Reshaping a minibinder for a Xanthomonadaceae antibiotic biosynthesis monooxygenase

A protein surface that mixes oily side chains with charged and polar ones poses an awkward chemical problem. Covering the oily parts is favorable, but each polar group buried along with them loses its water and needs a new partner. The target here, an antibiotic biosynthesis monooxygenase from Xanthomonadaceae, presented such a surface, built from helices and strands, to a helical minibinder of 77 residues.

Target sequence: MKLDDWFGGANIVEARAKIVAILTAKPGQARALEELLRGMVAPSRAEPGNLRWDIWQDSAEPGRFVLDELYRDQAAVAAHRGTAHFQHYLAVIDTLAQRQAHVVLPFVVADLVPAPSTREPKPGDAT

Starting binder: QSLREEIAELKERMKEFVDRVKNDDDANDPADQAEYARLAQAATELRERAAGDRKLRRMAAKLMFWFFNGGNALFQQ

The two are predicted to dock like this:
Amino acid sequence: MKLDDWFGGANIVEARAKIVAILTAKPGQARALEELLRGMVAPSRAEPGNLRWDIWQDSAEPGRFVLDELYRDQAAVAAHRGTAHFQHYLAVIDTLAQRQAHVVLPFVVADLVPAPSTREPKPGDAT
Amino acid sequence: QSLREEIAELKERMKEFVDRVKNDDDANDPADQAEYARLAQAATELRERAAGDRKLRRMAAKLMFWFFNGGNALFQQ
């Protein structure tokens, strides 16, 4: 990844970081997957660097879930990976689901022309 | 010991860690993830200490960017 191409002057180490995970239950495992994911909610949200930990369900495939995680920064993602609840999840998740998961960072885009009120800066925006 | 020397020492520890984990059969080892988190925290603290020195702050930020991208590629989410 080319640093200057992705971050128009923002300090990337202070940027928010997300984890997006798509989890599709293996045959017969949807209830066990749901139970595992429900158990992750409270301990993940209790992490000092966690800003969001939500579960979304695919509208057409009830055994498919999407995790919407937001962390203060990438150091908080690293801390999340070291927690006991994440280690338990990682130890069992591949028996329950096919998964695709990514750590993602803010992608700089041009803002729309705002109304007279103040603009909300995006992560990675130098303003 | 100077802050520049501490950043350089942390960089070497990080490189040794990444090389070992990259060649390890078990990328999900909890001890490796805990050590990764400790190294990330150490880098965060050094960057905060470098806040008054533009060159050192940039040096620490480049190291952290490299380290986080490596960890995100090496460890499962």

All the structures and outcomes below came from computation, and none was checked at the bench. In each round a script made one or more swaps in the parent sequence, meaning the best binder found up to that point. The first parent could not be placed reliably on the target, so it offered no contacts for comparison.

In round 1, the Y36F + A37I + R47Q mutant was predicted to bind less avidly than the parent sequence. These swaps in the binder's second helix removed a hydroxyl, added a branched side chain and took away a positive charge. Neither version had a dependable position on the target, so contacts could not explain the decline, and the swaps were dropped.

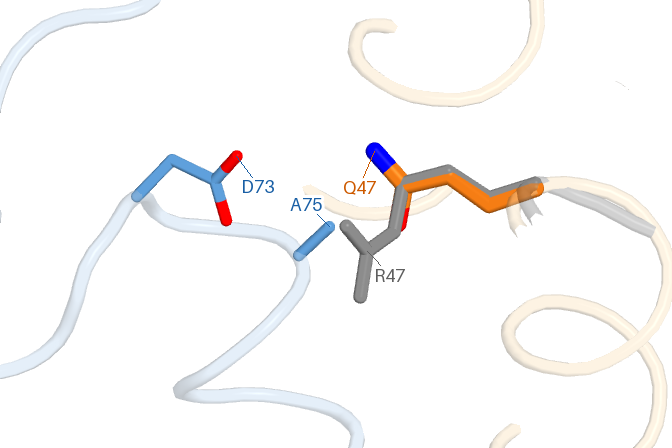
R47Q near target Asp73 and Ala75, with the old binder laid onto the new pose, the old side chain in gray, the new one in orange and target residues in blue. Only one of the repeated predictions is pictured each time, with dashes for its possible hydrogen bonds; the description keeps to bonds found in a majority of the models.

Round 2 gave the binder P30F, and the predicted result was essentially no change in binding. The new phenylalanine, in the second helix, rested against target Gln87 and Ala91. An aromatic contact there was apparently not enough to improve the design, and Pro30 stayed.

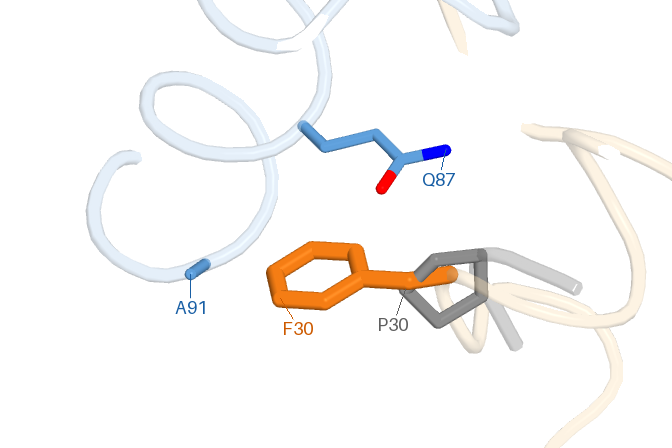
P30F beside target Gln87 and Ala91.

The computed verdict on P30I + F68I + Q76M, in round 3, was that it seemed to hurt binding. Isoleucines entered the binder's second and third helices, and methionine replaced a polar residue in its C-terminal tail. The complex remained too uncertain to show which change mattered, and none was kept.

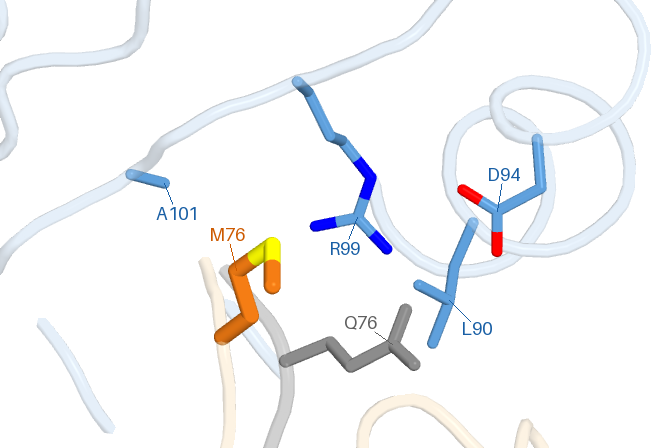
Q76M with target Leu90, Asp94, Arg99 and Ala101.

In round 4, F68L + Q76L was predicted to leave a poorer binder than the parent sequence. Again the third helix lost an aromatic ring while the tail became greasier, and again no trustworthy binding arrangement emerged. The parent was retained.

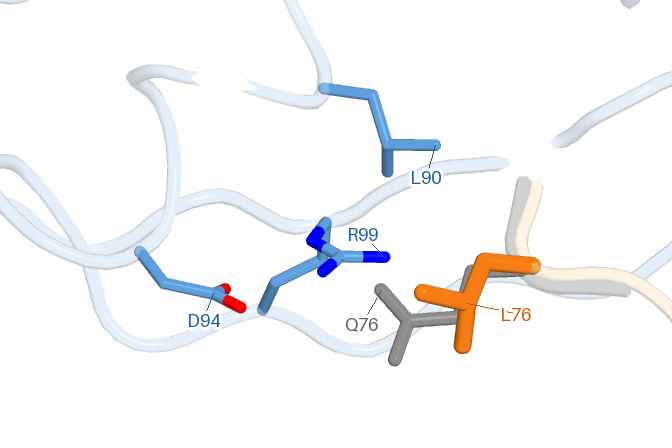
Q76L with target Leu90, Asp94 and Arg99.

The Y36V + F75W mutant of round 5 was expected to hold the target less tightly than the parent did. Valine is smaller than tyrosine and a poor helix former, while tryptophan added bulk to the tail. Either could have been costly, but there were no reliable contacts to judge by. Both were discarded.

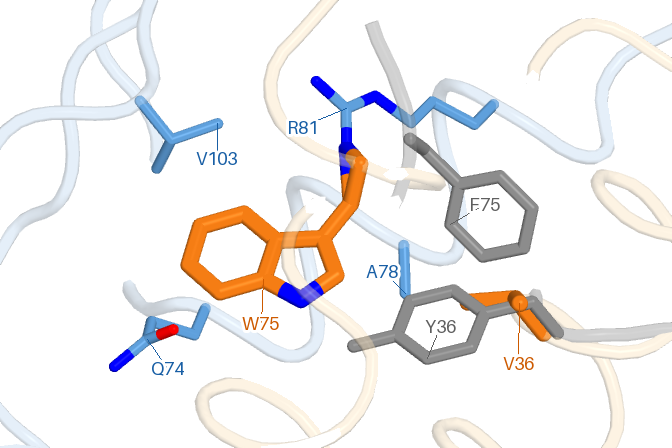
F75W and Y36V with target Gln74, Ala78, Arg81 and Val103, the old binder laid onto the new pose.

When the binder took on Y36E + N72Q in round 6's successor position, it would have skipped a step; round 6 itself introduced Q33H + M64L + F68M, and the modelled result was weaker binding. A histidine entered the second helix, and two hydrophobic residues one turn apart in the third helix changed shape. With the binder's placement still unresolved, this round alone could not separate the three effects, and the parent stood.

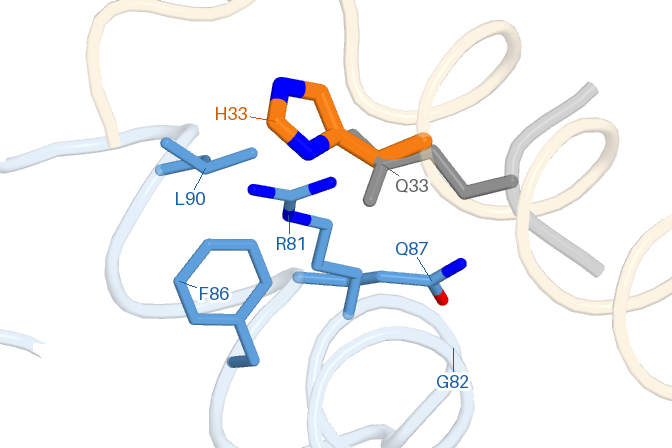
Q33H among target Arg81, Gly82, Phe86, Gln87 and Leu90.

In round 7, Y36E + N72Q seemed, by prediction, to harm binding. It exchanged an aromatic ring in the second helix for an acid and lengthened an amide side chain in the third by one carbon. No credible interface was available to explain the result, and the pair was set aside.

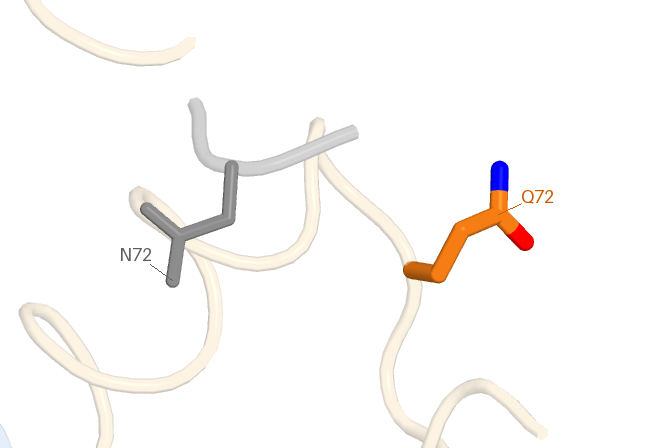
N72Q with the old binder laid onto the new pose and no target residue near enough to draw.

Against the parent sequence, Q76E + Q77P in round 8 was predicted to make a weaker binder. The tip of the tail gained a negative charge and a proline, which restricts the backbone and lacks an amide hydrogen to donate. The docking stayed ambiguous, leaving the cause unknown, and both glutamines remained.

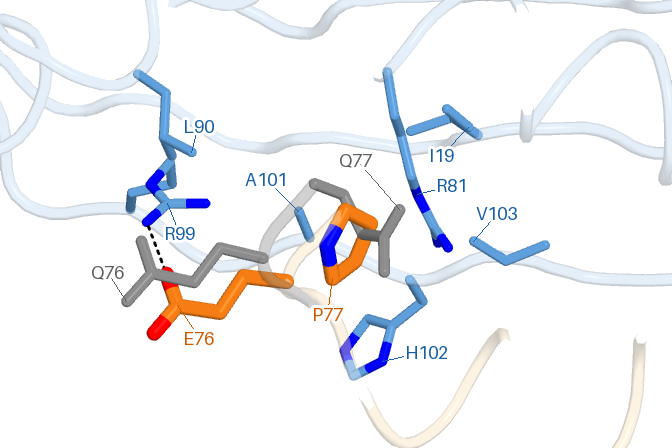
Q77P and Q76E with target residues including Ile19, Arg81, Arg99 and Ala101.

Round 9's N28Y + G71E mutant was computed to bind less avidly than the parent. It put a large ring in the loop before the second helix and an acid in the third helix. This variant also lacked a well-defined position on the target, and the starting design continued as parent.

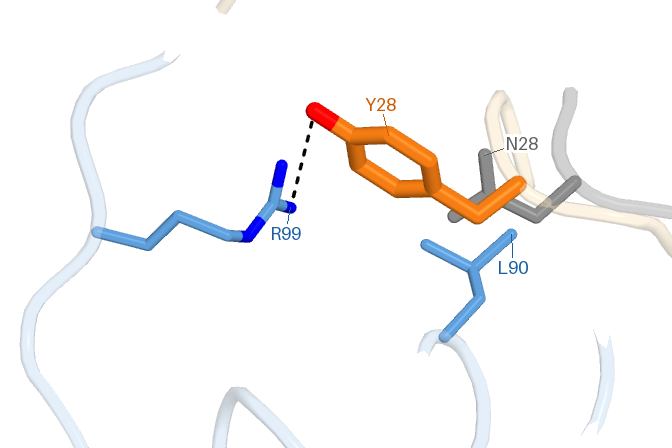
N28Y near target Leu90 and Arg99.

In round 10 the binder took on Q33H, and the predicted result was a large improvement in binding. It now had a defined place on the target, with His33 of its second helix nestled against target Arg81, Phe86 and Leu90. A compact, flat imidazole plausibly suited this spot because it can lie against nonpolar groups while offering a polar edge beside an arginine. Q33H was carried forward. The same swap had been present in round 6, so M64L, F68M or their combination had evidently cancelled its benefit. A useful swap can be hidden by the changes made alongside it.

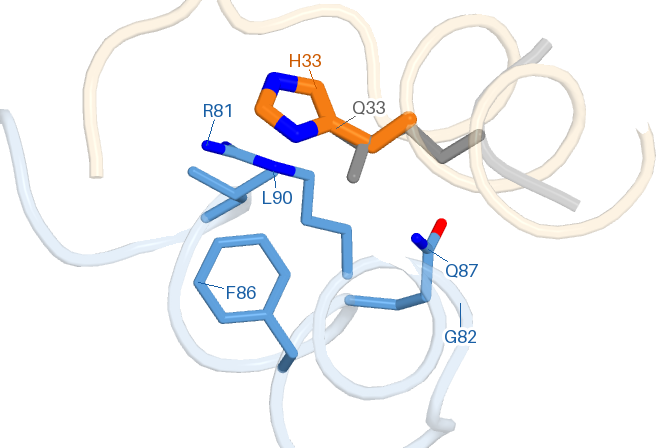
Q33H with target Arg81, Gly82, Phe86, Gln87 and Leu90.

The prediction for Y36H, in round 11, was that it hurt binding badly. Binder Tyr36, one helical turn from His33, had lain against target Ala78 and Arg81, and with histidine there the binder could no longer be placed with confidence. The smaller, more polar ring probably covered the alanine and the arginine's hydrocarbon stem less well. Tyrosine was kept.

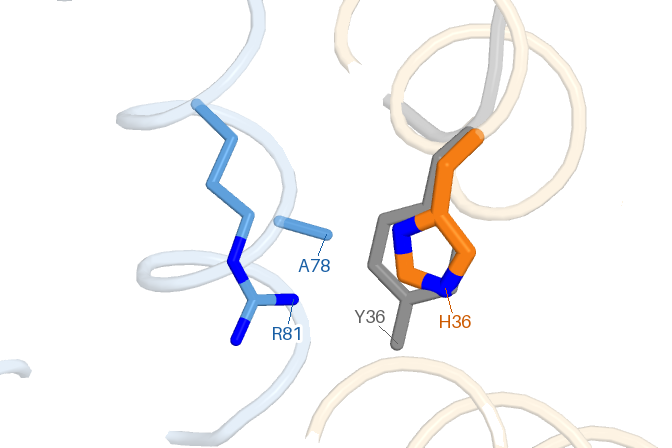
Y36H beside target Ala78 and Arg81.

In round 12, F75D was predicted to leave a far poorer binder than the parent sequence. Phe75 in the binder's tail had leaned on target Arg81, and the variant lost its defined binding arrangement. An acid might look like the natural partner for arginine, but the result suggested that this position supplied nonpolar cover, which a short, strongly hydrated aspartate could not provide. The swap was rejected.

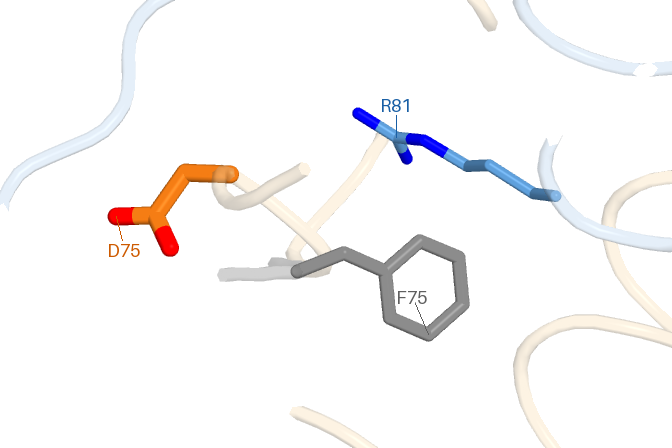
F75D beside target Arg81.

The N69P + G70E mutant of round 13 was predicted to bind more avidly than the parent. Neither original residue, both in the third helix, had made lasting contact with the target. Afterwards Pro69 only grazed target Ile12, and Glu70 had no consistent partner there, so the contacts did not explain the gain. Adding proline and removing glycine both restrict a backbone, which may have helped to orient the end of the helix. Both swaps joined the parent sequence.

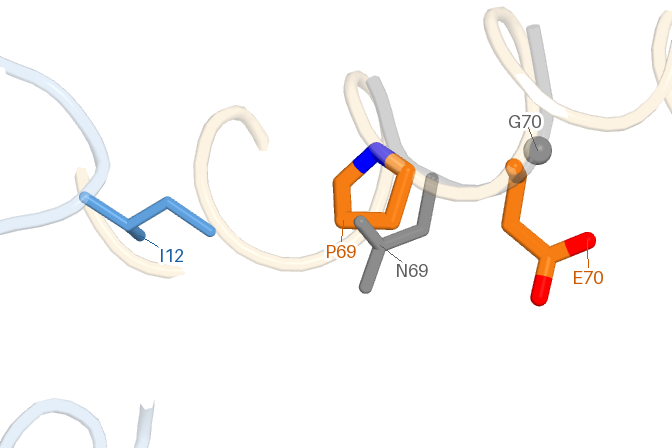
N69P and G70E with target Ile12.

Round 14 introduced P30L + A31F, and the computed result was a severe loss of binding. The backbone of binder Pro30 had formed a hydrogen bond with target Gln87, which binder Ala31 just brushed. With two bulky residues at the start of the second helix, the complex became uncertain. Crowding or the loss of proline's rigidity may have disturbed that close approach, and neither swap was kept.

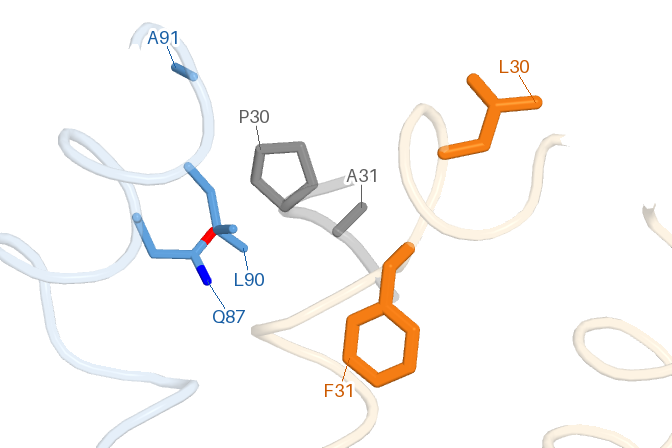
P30L and A31F with target Gln87, Leu90 and Ala91, the variant laid onto the earlier design's pose.

In round 15, F75L + Q76K + Q77N seemed to help predicted binding. Binder Leu75 preserved the packing that phenylalanine had made against target Arg81 and added a hydrogen bond to it through its own backbone. The two glutamines had only skimmed the target, Gln76 at Ala101 and Gln77 at Arg99 and Ala101. Now Lys76 lay along target Arg99 and hydrogen-bonded to its backbone, while Asn77 touched target Ile19, hydrogen-bonded to Arg81 and used its backbone to bond to Arg99. Binder Asn72 also gained a hydrogen bond to target Arg81.

This polar network apparently outweighed the cost of bringing a lysine close to a positively charged arginine. No single swap could be credited, and all three were carried forward.

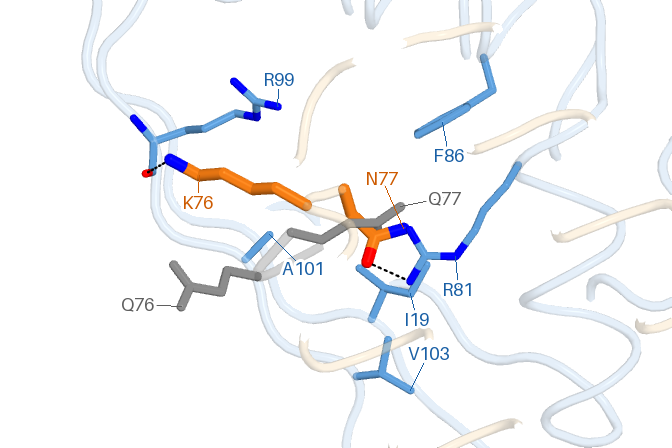
Q77N and Q76K with target Ile19, Arg81, Phe86, Arg99, Ala101 and Val103.

Against the new parent, A31R + N72Y in round 16 was predicted to give a poorer binder. Arg31 lost alanine's faint contact with target Gln87. Binder Asn72, in the third helix, had hydrogen-bonded to target Gln74 and Arg81 while resting on Val103. Tyrosine kept the Gln74 bond and packed against Gln74 and Val103, but gave up Arg81. The tail loosened too, as Leu75 lost its packing and Asn77 its hydrogen bond with target Arg81, and Lys76 lost its bond to the backbone of target Arg99. The larger ring may have displaced the tail, although it was not tried alone. The parent was unchanged.

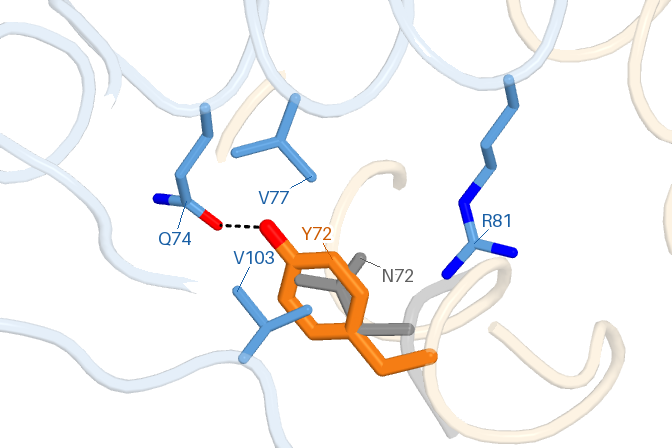
N72Y with target Gln74, Val77, Arg81 and Val103.

The R58I + L75D + K76E mutant of round 17 was expected to bind far less avidly than the parent sequence. Binder Arg58, in the third helix, had made only glancing contact with target Leu3, whereas Leu75 and Lys76 had engaged target Arg81 and Arg99. The variant had no reliable placement and was dropped. As in round 12, aspartate at position 75 accompanied a large decline, suggesting that opposite charge could not replace packing, though the other swaps may have contributed.

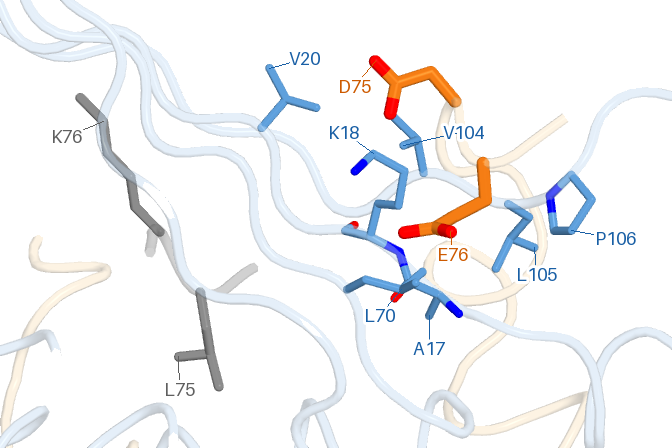
K76E and L75D with target residues including Lys18, Val20, Leu70 and Val104, the variant laid onto the earlier design's pose.

When the binder took on H33W + R47N + K62A in round 18, the modelled result was a large loss of binding. Trp33 still lay against target Arg81, Phe86 and Leu90 and also reached Gln87, but it lacked the hydrogen bond that His33 made to Arg81 in the parent. Binder Asn28 lost its hydrogen bonds to target Asp94 and Arg99, and Pro30 lost its bond to target Gln87, perhaps because the bulky indole pushed that end of the helix away. Farther along the second helix, Arg47 had packed against target Glu14 and formed a salt bridge with it, whereas asparagine scarcely reached it. Ala62, in the third helix, lost lysine's slight touch on target Leu3. The damage could not be assigned to one swap, and none was kept.

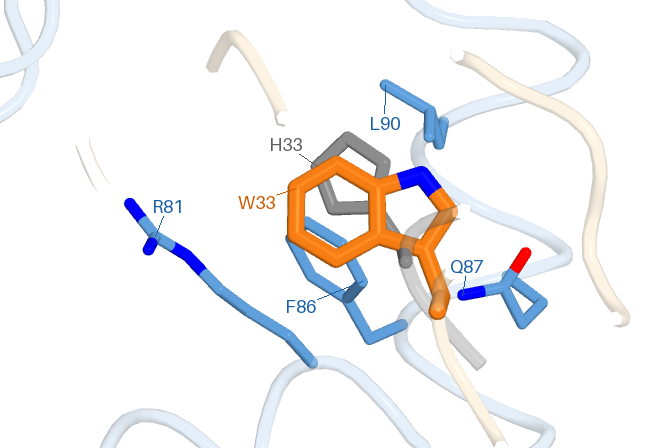
H33W with target Arg81, Phe86, Gln87 and Leu90.

The best design overall was the one from round 15, carrying Q33H + N69P + G70E + F75L + Q76K + Q77N. It had a confidently modelled interface and was predicted to bind far better than the starting design.

Final binder: QSLREEIAELKERMKEFVDRVKNDDDANDPADHAEYARLAQAATELRERAAGDRKLRRMAAKLMFWFFPEGNALLKN

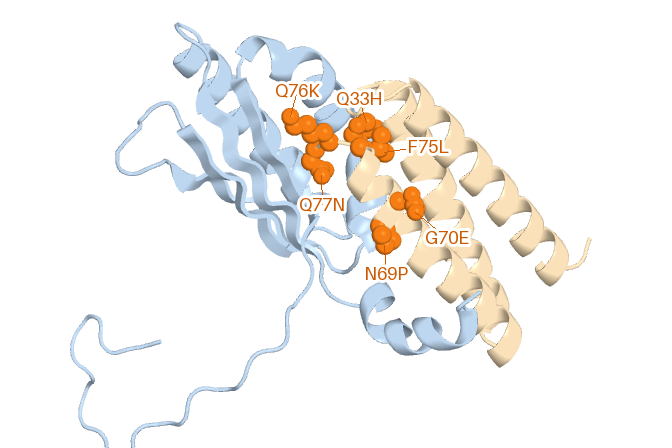
The whole final complex, with the target in pale blue, the binder in pale orange and the side chains that differ from the start as orange spheres.

Taken together, the predictions favored a binder that surrounded target Arg81 with packing surfaces and neutral hydrogen-bond partners. The clearest evidence was for histidine at binder position 33, which also met target Phe86 and Leu90. Around it, the favored residues were tyrosine at 36, a hydrophobic side chain such as leucine or phenylalanine at 75, and small amides at 72 and 77. Lys76 helped tie the tail to the target strand at Arg99, and binder Pro69 and Glu70 were favored as a pair despite hardly touching the target.

At the edges of the modelled interface, binder Asn28 bonded to target Asp94 and Arg99, Pro30 met target Gln87 and Leu90, and Arg47 supplied a long, positive partner for target Glu14. Nonpolar cover came from binder Met64 on target Val13, Phe65 on target Trp6 and Ile12, and Phe68 on target Gln74 and Ala75.

Single swaps argued against histidine at binder position 36 and aspartate at 75. Combined swaps argued, less specifically, against extra bulk at 31, 33 and 72, an acid at 76, shortening Arg47, and replacing Met64 and Phe68 together. Although the site displayed two arginines, the predictions favored a tail that packed against them and hydrogen-bonded to them over one that offered negative charge.